Designing a minibinder against FlbT

A glutamine on one of the target's helices offers a hydrogen-bonding side chain amid a patch of leucines, a proline and a phenylalanine. The target is the flagellar biosynthesis repressor FlbT from Pleomorphomonadaceae, and the binder is a helical protein of 92 residues. All structures and binding outcomes here are computed predictions, with none measured in an experiment.

Target sequence: MKKPIQLVIRAGERFFVNGAVIRFAQKTPIELMNDAVFLLEQHVLHAEDTTTPLRQLYFSVQAMLIDPANRQPAETLYLGLHTSLLTAVRSPELRAGLLDIGMLVSDGRLVDALKAIRALYPVEAAILGASPADPMPSGKEFSDDCSKRDARRGRVAATY

Starting binder: NKSTLLSLIAAQLFKRYFKDFYAKLLLNDDDVDDDDIKEIVDKQAEAFEETLKEYRESGYLKISDKTIKETVKAFRKIQLSQYRNWKKLKKS

This is the structural model for those sequences.
């Protein structure tokens, strides 16, 4: 690809790139000189926040990205969820977005797919009644280690 | 990695039980009420707990009884929210 991607990694946060997990001790600006499949910890969806169908779809794409060597189970889950969403949803905006997401994932553009899913969250929220999906009200869920205040309670960082 | 393993187990169980739920929902969304959802989730939670105990016994997972109980409770809450939101989304 032609343009570098500039990122600023927060102190202590993890950066997921091509199956590697890197932690930076301090705030570190970096520049990706070519396209890479990556995920910033601030964009990690935590288990307690996976409360809606679109967030479940996001989780499946995230799983394909985090562990590319063992992608198949996550991809199978993604395909089932994507098909089910297309058959369930009547909203033209949500349907168009789901088709775009399908093309992005098919092209291996997982970072773009995650962005496209997030962009549909407001559309889903309107259908579901203006965010009745609160995070898990108590406790930690699928993690031995958690707590990003950025995630507004209940965010659980993936531990590697 | 424990967190990743737990998430994969949860995803596998969701996929297994979601099929029958969704098939009923496609036929008639009134055929799946909140009591049906609670029953599905209870069965999933039982299967999740049994899987965690099996993995502990085989040595794949190091986890206390307390952590199992807390994890299963959290799993149940997340699955309830998922099934309820799938029903809402289909109805729209």
């Amino acid at each position: 690809m032609k343009k570098p991607i500039q990122l600023v990694i927060r102190a202590g946060e993890r950066f997921f790139v091509n199956g590697a997990v890197i932690r930076f001790a301090q705030k570190t600006p970096i520049e990706l000189m070519n396209d890479a499949v990556f995920l910033l910890e601030q964009h990690v969806l935590h288990a307690e926040d996976t409360t809606t169908p679109l967030r479940q779809l996001y989780f499946s794409v995230q799983a394909m990205l985090i562990d590319p060597a063992n992608r198949q189970p996550a991809e199978t889950l993604y395909l089932g969820l994507h098909t089910s969403l297309l058959t369930a949803v009547r909203s033209p905006e949500l349907r168009a977005g789901l088709l775009d997401i399908g093309m992005l994932v098919s092209d291996g553009r997982l970072v773009d797919a995650l962005k496209a899913i997030r962009a549909l969250y407001p559309v889903e929220a309107a259908i579901l009644g203006a965010s009745p999906a609160d995070p898990m009200p108590s406790g930690k869920e699928f993690s031995d280690d958690c707590s990003k205040r950025d995630a507004r309670r209940g965010r659980v960082a993936a531990t590697y | 990695n424990k967190s990743t393993l737990l998430s994969l187990i949860a995803a596998q169980l969701f996929k297994r039980y979601f099929k029958d739920f969704y098939a009923k929902l496609l036929l008639n969304d009134d055929d799946v009420d909140d009591d049906d959802i609670k029953e599905i989730v209870d069965k999933q939670a039982e299967a999740f707990e049994e899987t965690l105990k099996e993995y502990r016994e085989s040595g794949y997972l190091k986890i206390s009884d307390k952590t199992i109980k807390e994890t299963v409770k959290a799993f149940r809450k997340i699955q309830l929210s998922q099934y309820r939101n799938w029903k809402k989304l289909k109805k729209s």

The glutamine is Gln56. At the start, binder helix 3 reaches it with Gln82 and Trp86, while helix 1 runs from the target's Phe59 to its Ala88. Each candidate is compared with the parent, the best design so far.

Variant N1L/T4E has lower predicted affinity than the parent. The binder shifts, and its Leu1 makes a backbone hydrogen bond to the target's Ser147, while position 4 has no stable contact before or after. These contacts do not explain the decline.

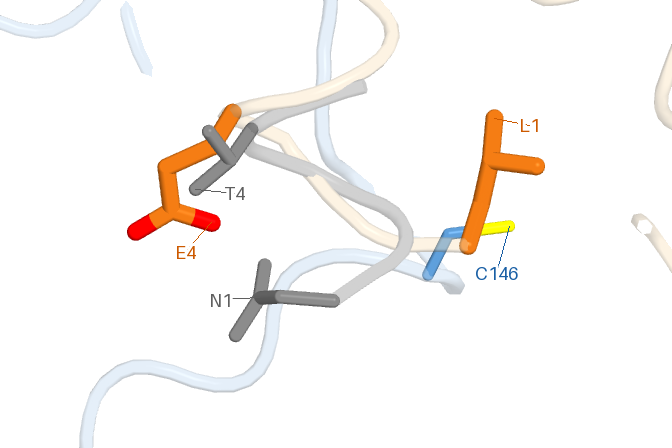
N1L/T4E near target Cys146, with the old binder overlaid on the new pose; old side chains are gray, new ones orange and target residues blue. Throughout, dashed lines are the polar contacts of just the one model drawn; the text follows the consensus of the predictions, so the two can differ.

Following A11L/Q82A, the complex shows improved predicted binding, and this candidate becomes the parent. Binder Ala11 only grazes the target's Leu77, whereas leucine packs against both Leu77 and Phe59. Ala82 keeps contact with target Thr51 but gives up the glutamine's hydrogen bonds to the backbone of Thr50 and Thr52. Better hydrophobic packing plausibly outweighs that loss, though neither substitution is tested alone.

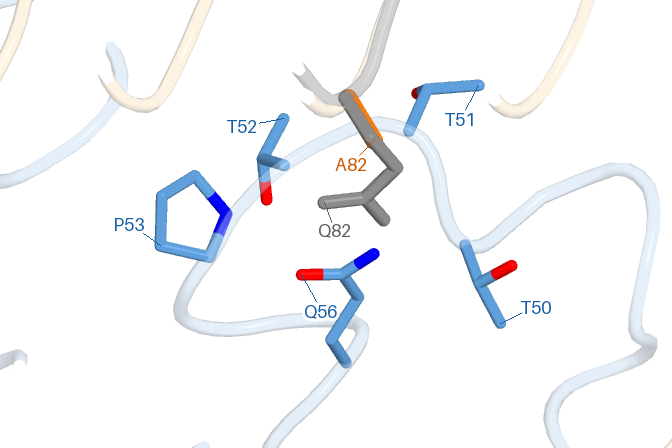
Q82A beside target Thr50, Thr51, Thr52 and Gln56.

For the Y22T/I78V/N85D/W86F variant, predicted affinity declines sharply. No reliable pose emerges. In the parent, binder Tyr22, Asn85 and Trp86 donate hydrogen bonds to the target's Ser84 and Ala88, Thr51, and Gln56, respectively. Threonine is much shorter than tyrosine, and the aspartate and phenylalanine side chains lack donors, so several losses may add up.

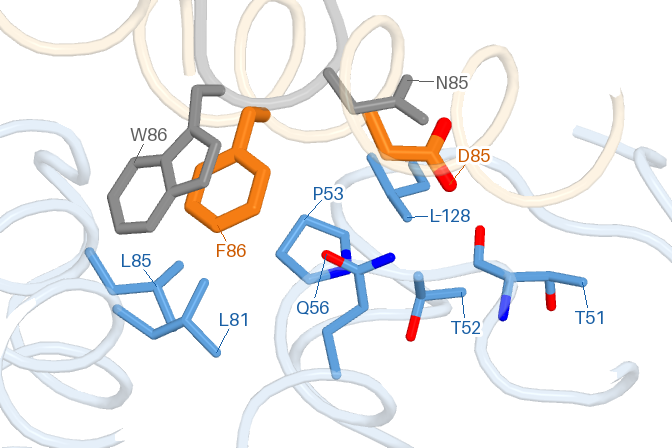
W86F and N85D among target Thr51, Pro53, Gln56 and Leu85.

W86L/L89F is likely to be very detrimental to binding. The model cannot place this candidate with confidence. The parent's Trp86 covers target Pro53, Ser84 and Leu85, and its Leu89 fits against Pro53, Val89 and Ile127. Shrinking one side chain while enlarging its neighbor probably spoils the fit.

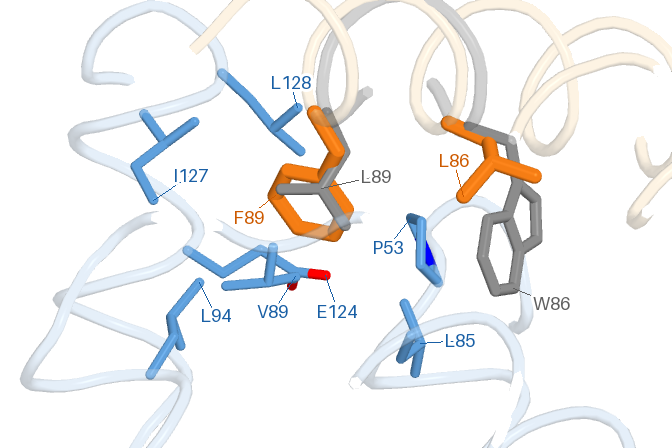
L89F and W86L near target Pro53, Leu85, Val89 and Ile127.

F14N/N85H produces much looser predicted binding, with no dependable pose. Asparagine removes the binder ring that lies against target Gln56. Histidine is bulkier than binder Asn85 and may not reproduce its hydrogen bond to the backbone of target Thr51. Either change could be responsible.

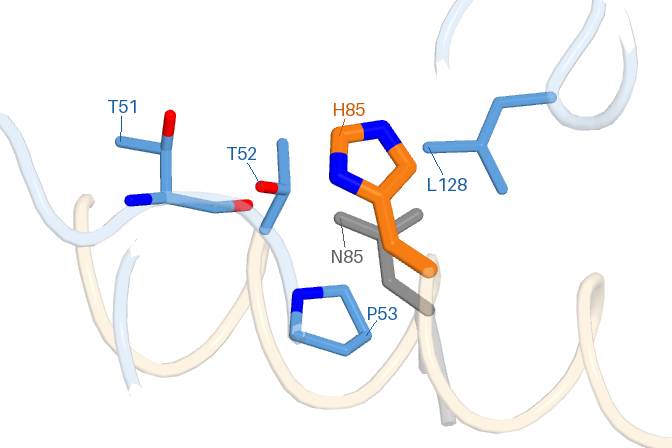
N85H beside target Thr51, Thr52 and Leu128.

Bearing Y22K/K88Y, the binder is predicted to bind far less strongly. In a shifted pose, its Lys22 still touches target Ser84 but lacks the tyrosine's hydrogen bonds and its packing against Thr87 and Ala88. Binder Tyr88 meets target Ser131 and Pro132, whereas the original lysine lies along Leu128. Both positions give up contacts, so the cost cannot be assigned to one.

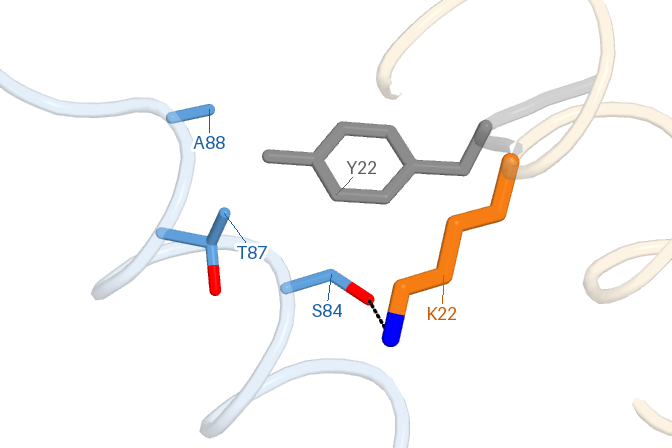
Y22K facing target Ser84, Thr87 and Ala88.

Variant N85D/S92A has much lower predicted affinity. No trustworthy pose is found. Binder Ser92 bonds to target Arg90 through the backbone, which alanine could also do. Aspartate at binder position 85, however, puts a negative charge where an amide donates to the backbone oxygen of target Thr51, making it the likelier cause.

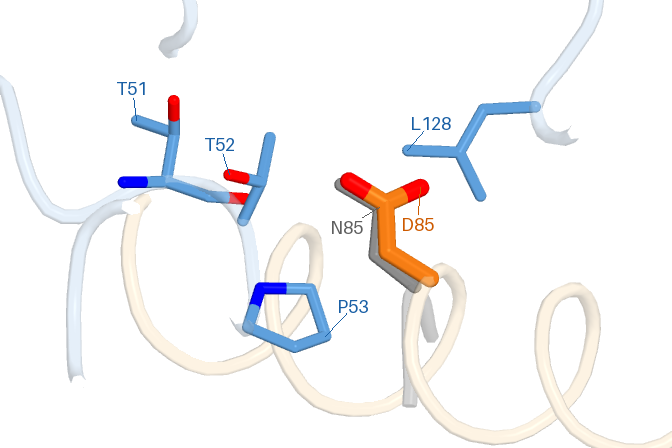
N85D beside target Thr51, Thr52 and Leu128.

Following Y22W/K90P, the complex shows severely impaired predicted binding. Its arrangement is uncertain. Tryptophan lacks the hydroxyl with which binder Tyr22 reaches the target backbone. Proline removes a possible repulsion between binder Lys90 and target Arg90, but it may also distort the end of helix 3 and disturb the contact with target Ala88.

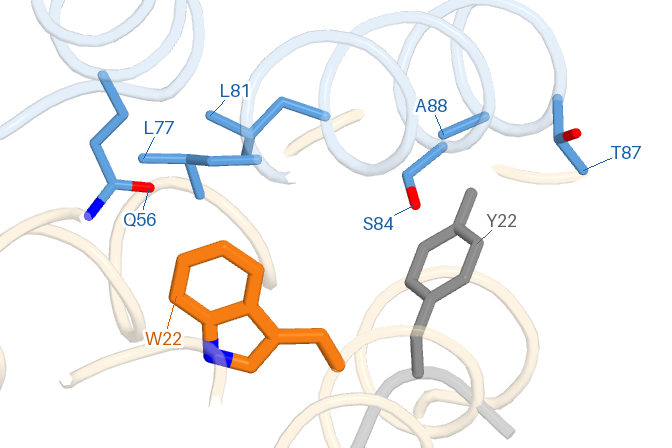
Y22W near target Leu81, Ser84, Thr87 and Ala88.

For the L26P/I78V variant, predicted affinity declines. The binder adopts a different pose. Its Val78 touches target Glu48 just as isoleucine does, but Pro26 loses the leucine's contact with target Thr87. Proline also interrupts helical hydrogen bonding, so it is the more probable culprit.

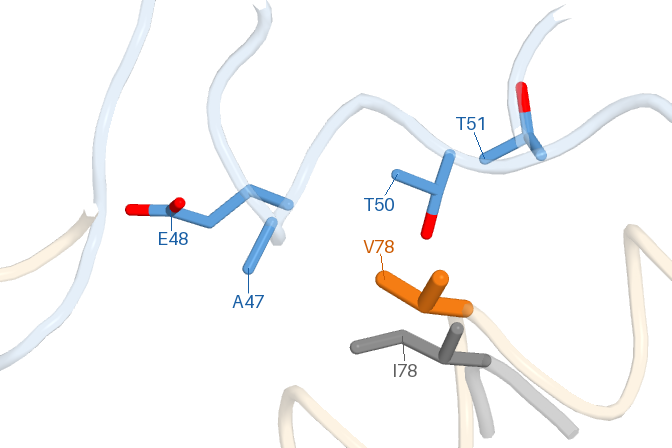
I78V beside target Ala47, Glu48, Thr50 and Thr51.

Q12I/K88Y is likely to be strongly detrimental to binding. Binder position 12 loses a faint contact with target Pro73 and Ala74, and Tyr88 again meets Ser131 and Pro132 in place of Leu128. The pose shifts, and binder Tyr22 loses its hydrogen bond to target Ser84. Both K88Y candidates fare badly, suggesting that the slender lysine suits this spot better than a ring.

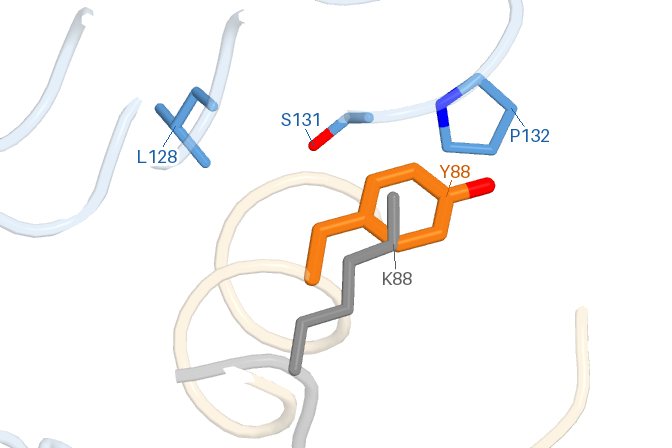
K88Y near target Leu128, Ser131 and Pro132.

S3Q/S7D produces tighter predicted binding and is carried forward. Binder Ser7 simply rests on target Phe59. With a shift in pose, Asp7 keeps that contact and hydrogen bonds to the target's His46 and the backbone of Ala47. Binder Gln3 also packs against His46, where serine has no steady partner. Together they seem to secure the start of helix 1.

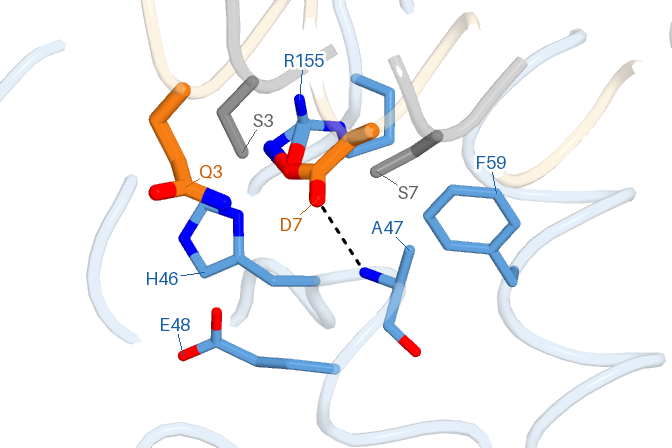
S7D and S3Q near target His46, Ala47, Glu48 and Phe59.

Bearing Q3L/L5H, the binder is predicted to bind with about the same strength, so the parent stays. The pose shifts and Leu3 loses the contact with target His46, while binder position 5 remains without a stable partner. This hints that Asp7 matters more than Gln3.

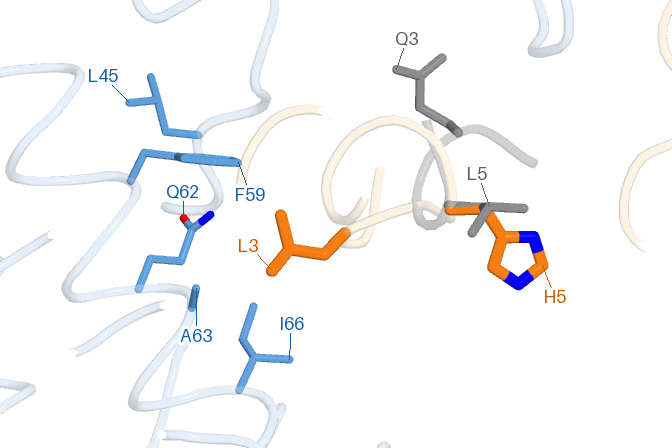
Q3L/L5H with target Leu45, Phe59 and Gln62, the old binder overlaid on the new pose.

Variant T4I/K15E/F18Y/L89A has far lower predicted affinity. It yields no convincing pose. In the parent, Lys15 lies across target Thr76 and Leu77, and Phe18 packs against Leu81 and Ser84. The substitutions reverse a charge and add a hydroxyl along this surface, while Ala89 removes most of the side chain that meets target Pro53, Val89 and Ile127. Their effects cannot be separated.

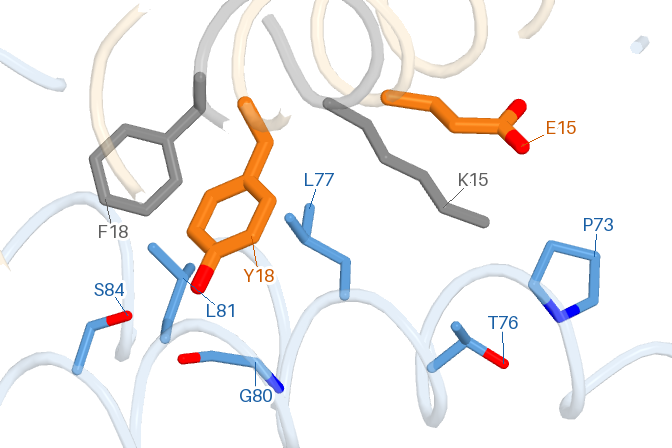
K15E and F18Y overlaid on the parent's pose, near target Thr76, Leu77, Leu81 and Ser84.

Following F18M/Y22S, the complex shows greatly impaired predicted binding. The pose shifts, and binder Met18 meets target Thr76 and Leu77 instead of Leu81 and Ser84. Binder Ser22 makes no lasting contact, so neither position now holds target Ser84. Binder Asp7 also leaves target Phe59 and Lys88 leaves Leu128, suggesting a wider loosening.

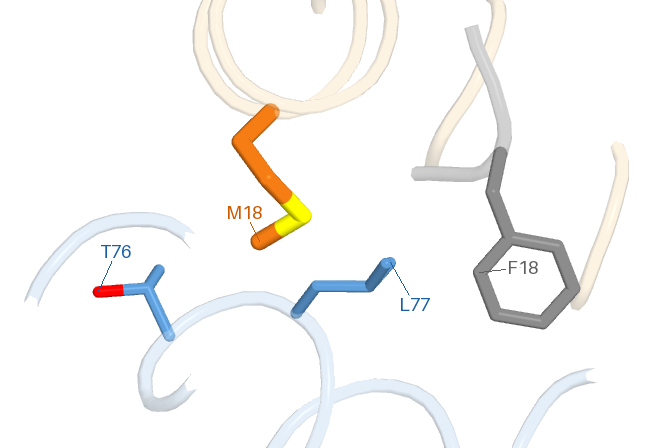
F18M beside target Thr76 and Leu77, with the old binder overlaid on the new pose.

For the K2Q/F14M/Y22R/K91N variant, predicted affinity improves, making it the new parent. Binder Met14 keeps target Gln56 and Leu77 and exchanges Leu81 for Phe59. As the pose shifts, binder Leu11 gains target Ala63 and Ala74, and Gln12 gains Pro73. Binder Asn91 hydrogen bonds to target Arg90 and the Ala88 backbone, where lysine only brushes Arg90. Position 2 stays out of contact. Binder Arg22 keeps only packing against target Ser84, much like the earlier lysine, so the tyrosine's hydrogen bond is dispensable in this setting. Flexible packing and the removal of a positive charge near target Arg90 may both help.

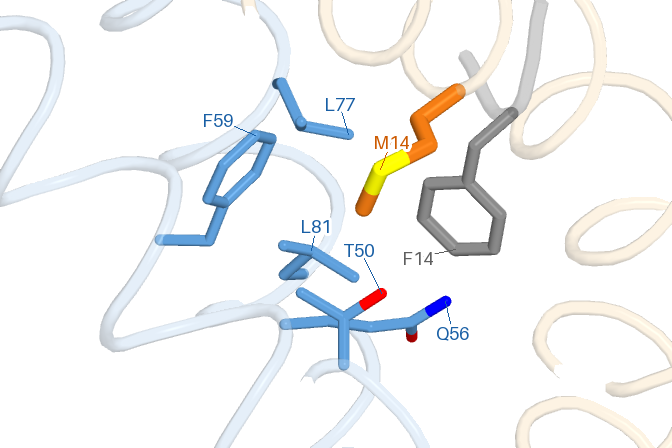
F14M among target Gln56, Phe59, Leu77 and Leu81.

Y55K/I78A is likely to be neutral for binding, and it is not kept. Binder position 55, on helix 2, has no stable target contact either way. Ala78 retains target Glu48 but loses Thr50 and Thr51. Other contacts come and go, which may balance the loss.

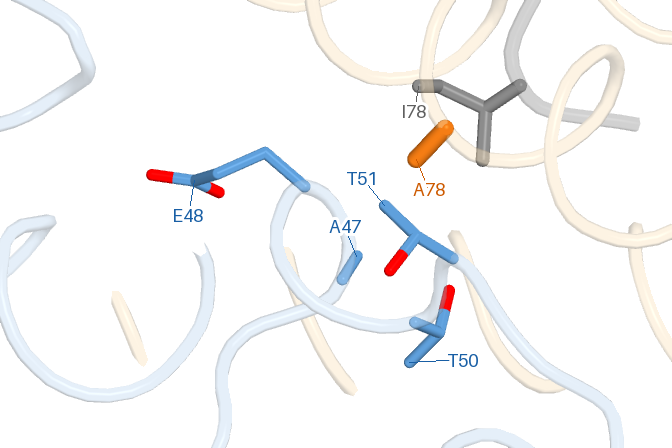
I78A beside target Glu48, Thr50 and Thr51.

E70Q/S81N produces roughly equivalent predicted binding, leaving the parent in place. Binder position 70 stays clear of the target. Ser81 hydrogen bonds to the backbone of target Thr51, whereas Asn81 scarcely reaches that residue, so this bond appears to contribute little.

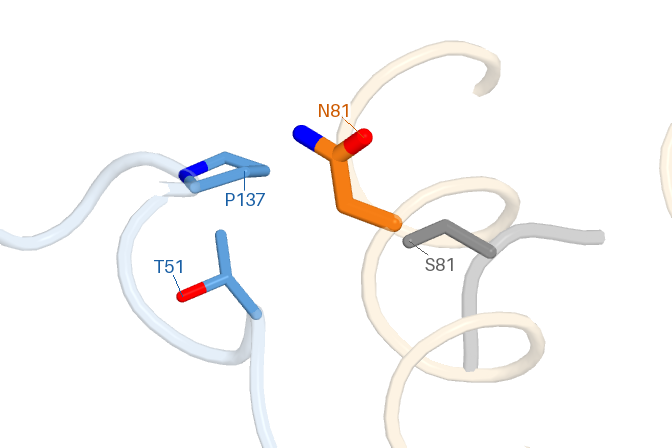
S81N near target Thr51 and Pro137.

The best design combines A11L/Q82A, S3Q/S7D and K2Q/F14M/Y22R/K91N. It is predicted to bind far better than the starting binder, with a confidently modelled interface.

Final binder: NQQTLLDLIALQLMKRYFKDFRAKLLLNDDDVDDDDIKEIVDKQAEAFEETLKEYRESGYLKISDKTIKETVKAFRKIQLSAYRNWKKLKNS

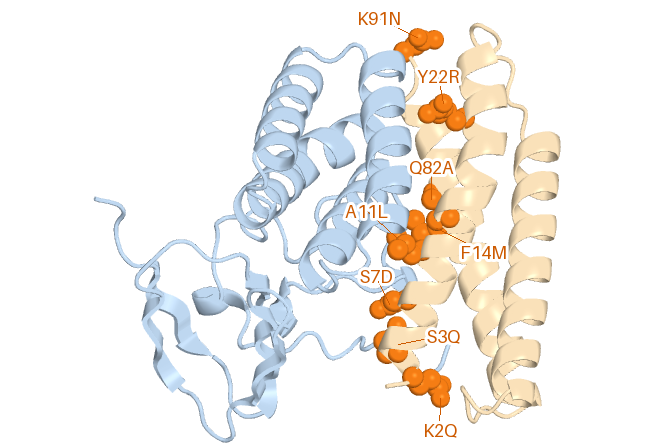
The final complex, with the target pale blue, the binder pale orange and side chains that differ from the start as orange spheres.

On binder helix 1, the predictions favor a hydrogen-bond acceptor such as Asp7 near target His46, and hydrophobic Leu11 and Met14 over target Phe59 and Leu77. They also favor keeping binder Lys15 along target Leu77, Phe18 against Leu81 and Ser84, and Leu26 against Thr87. Binder position 22 works as tyrosine or, with accompanying changes, arginine.

On helix 3, they favor a small residue at 82, the Asn85 amide donating to target Thr51, and Trp86 bonding to Gln56 while covering Pro53 and Leu85. Binder Lys88 and Leu89 supply aliphatic packing around target Ile127 and Leu128, and neutral Asn91 suits target Arg90. Binder positions 3, 78 and 81 appear more tolerant. Since every candidate changes several residues, the cautions are inferences: avoid aspartate or histidine at binder position 85, a smaller side chain at 86, tyrosine at 88, resizing 89, short polar residues at 22, and proline in or just after the binding helices.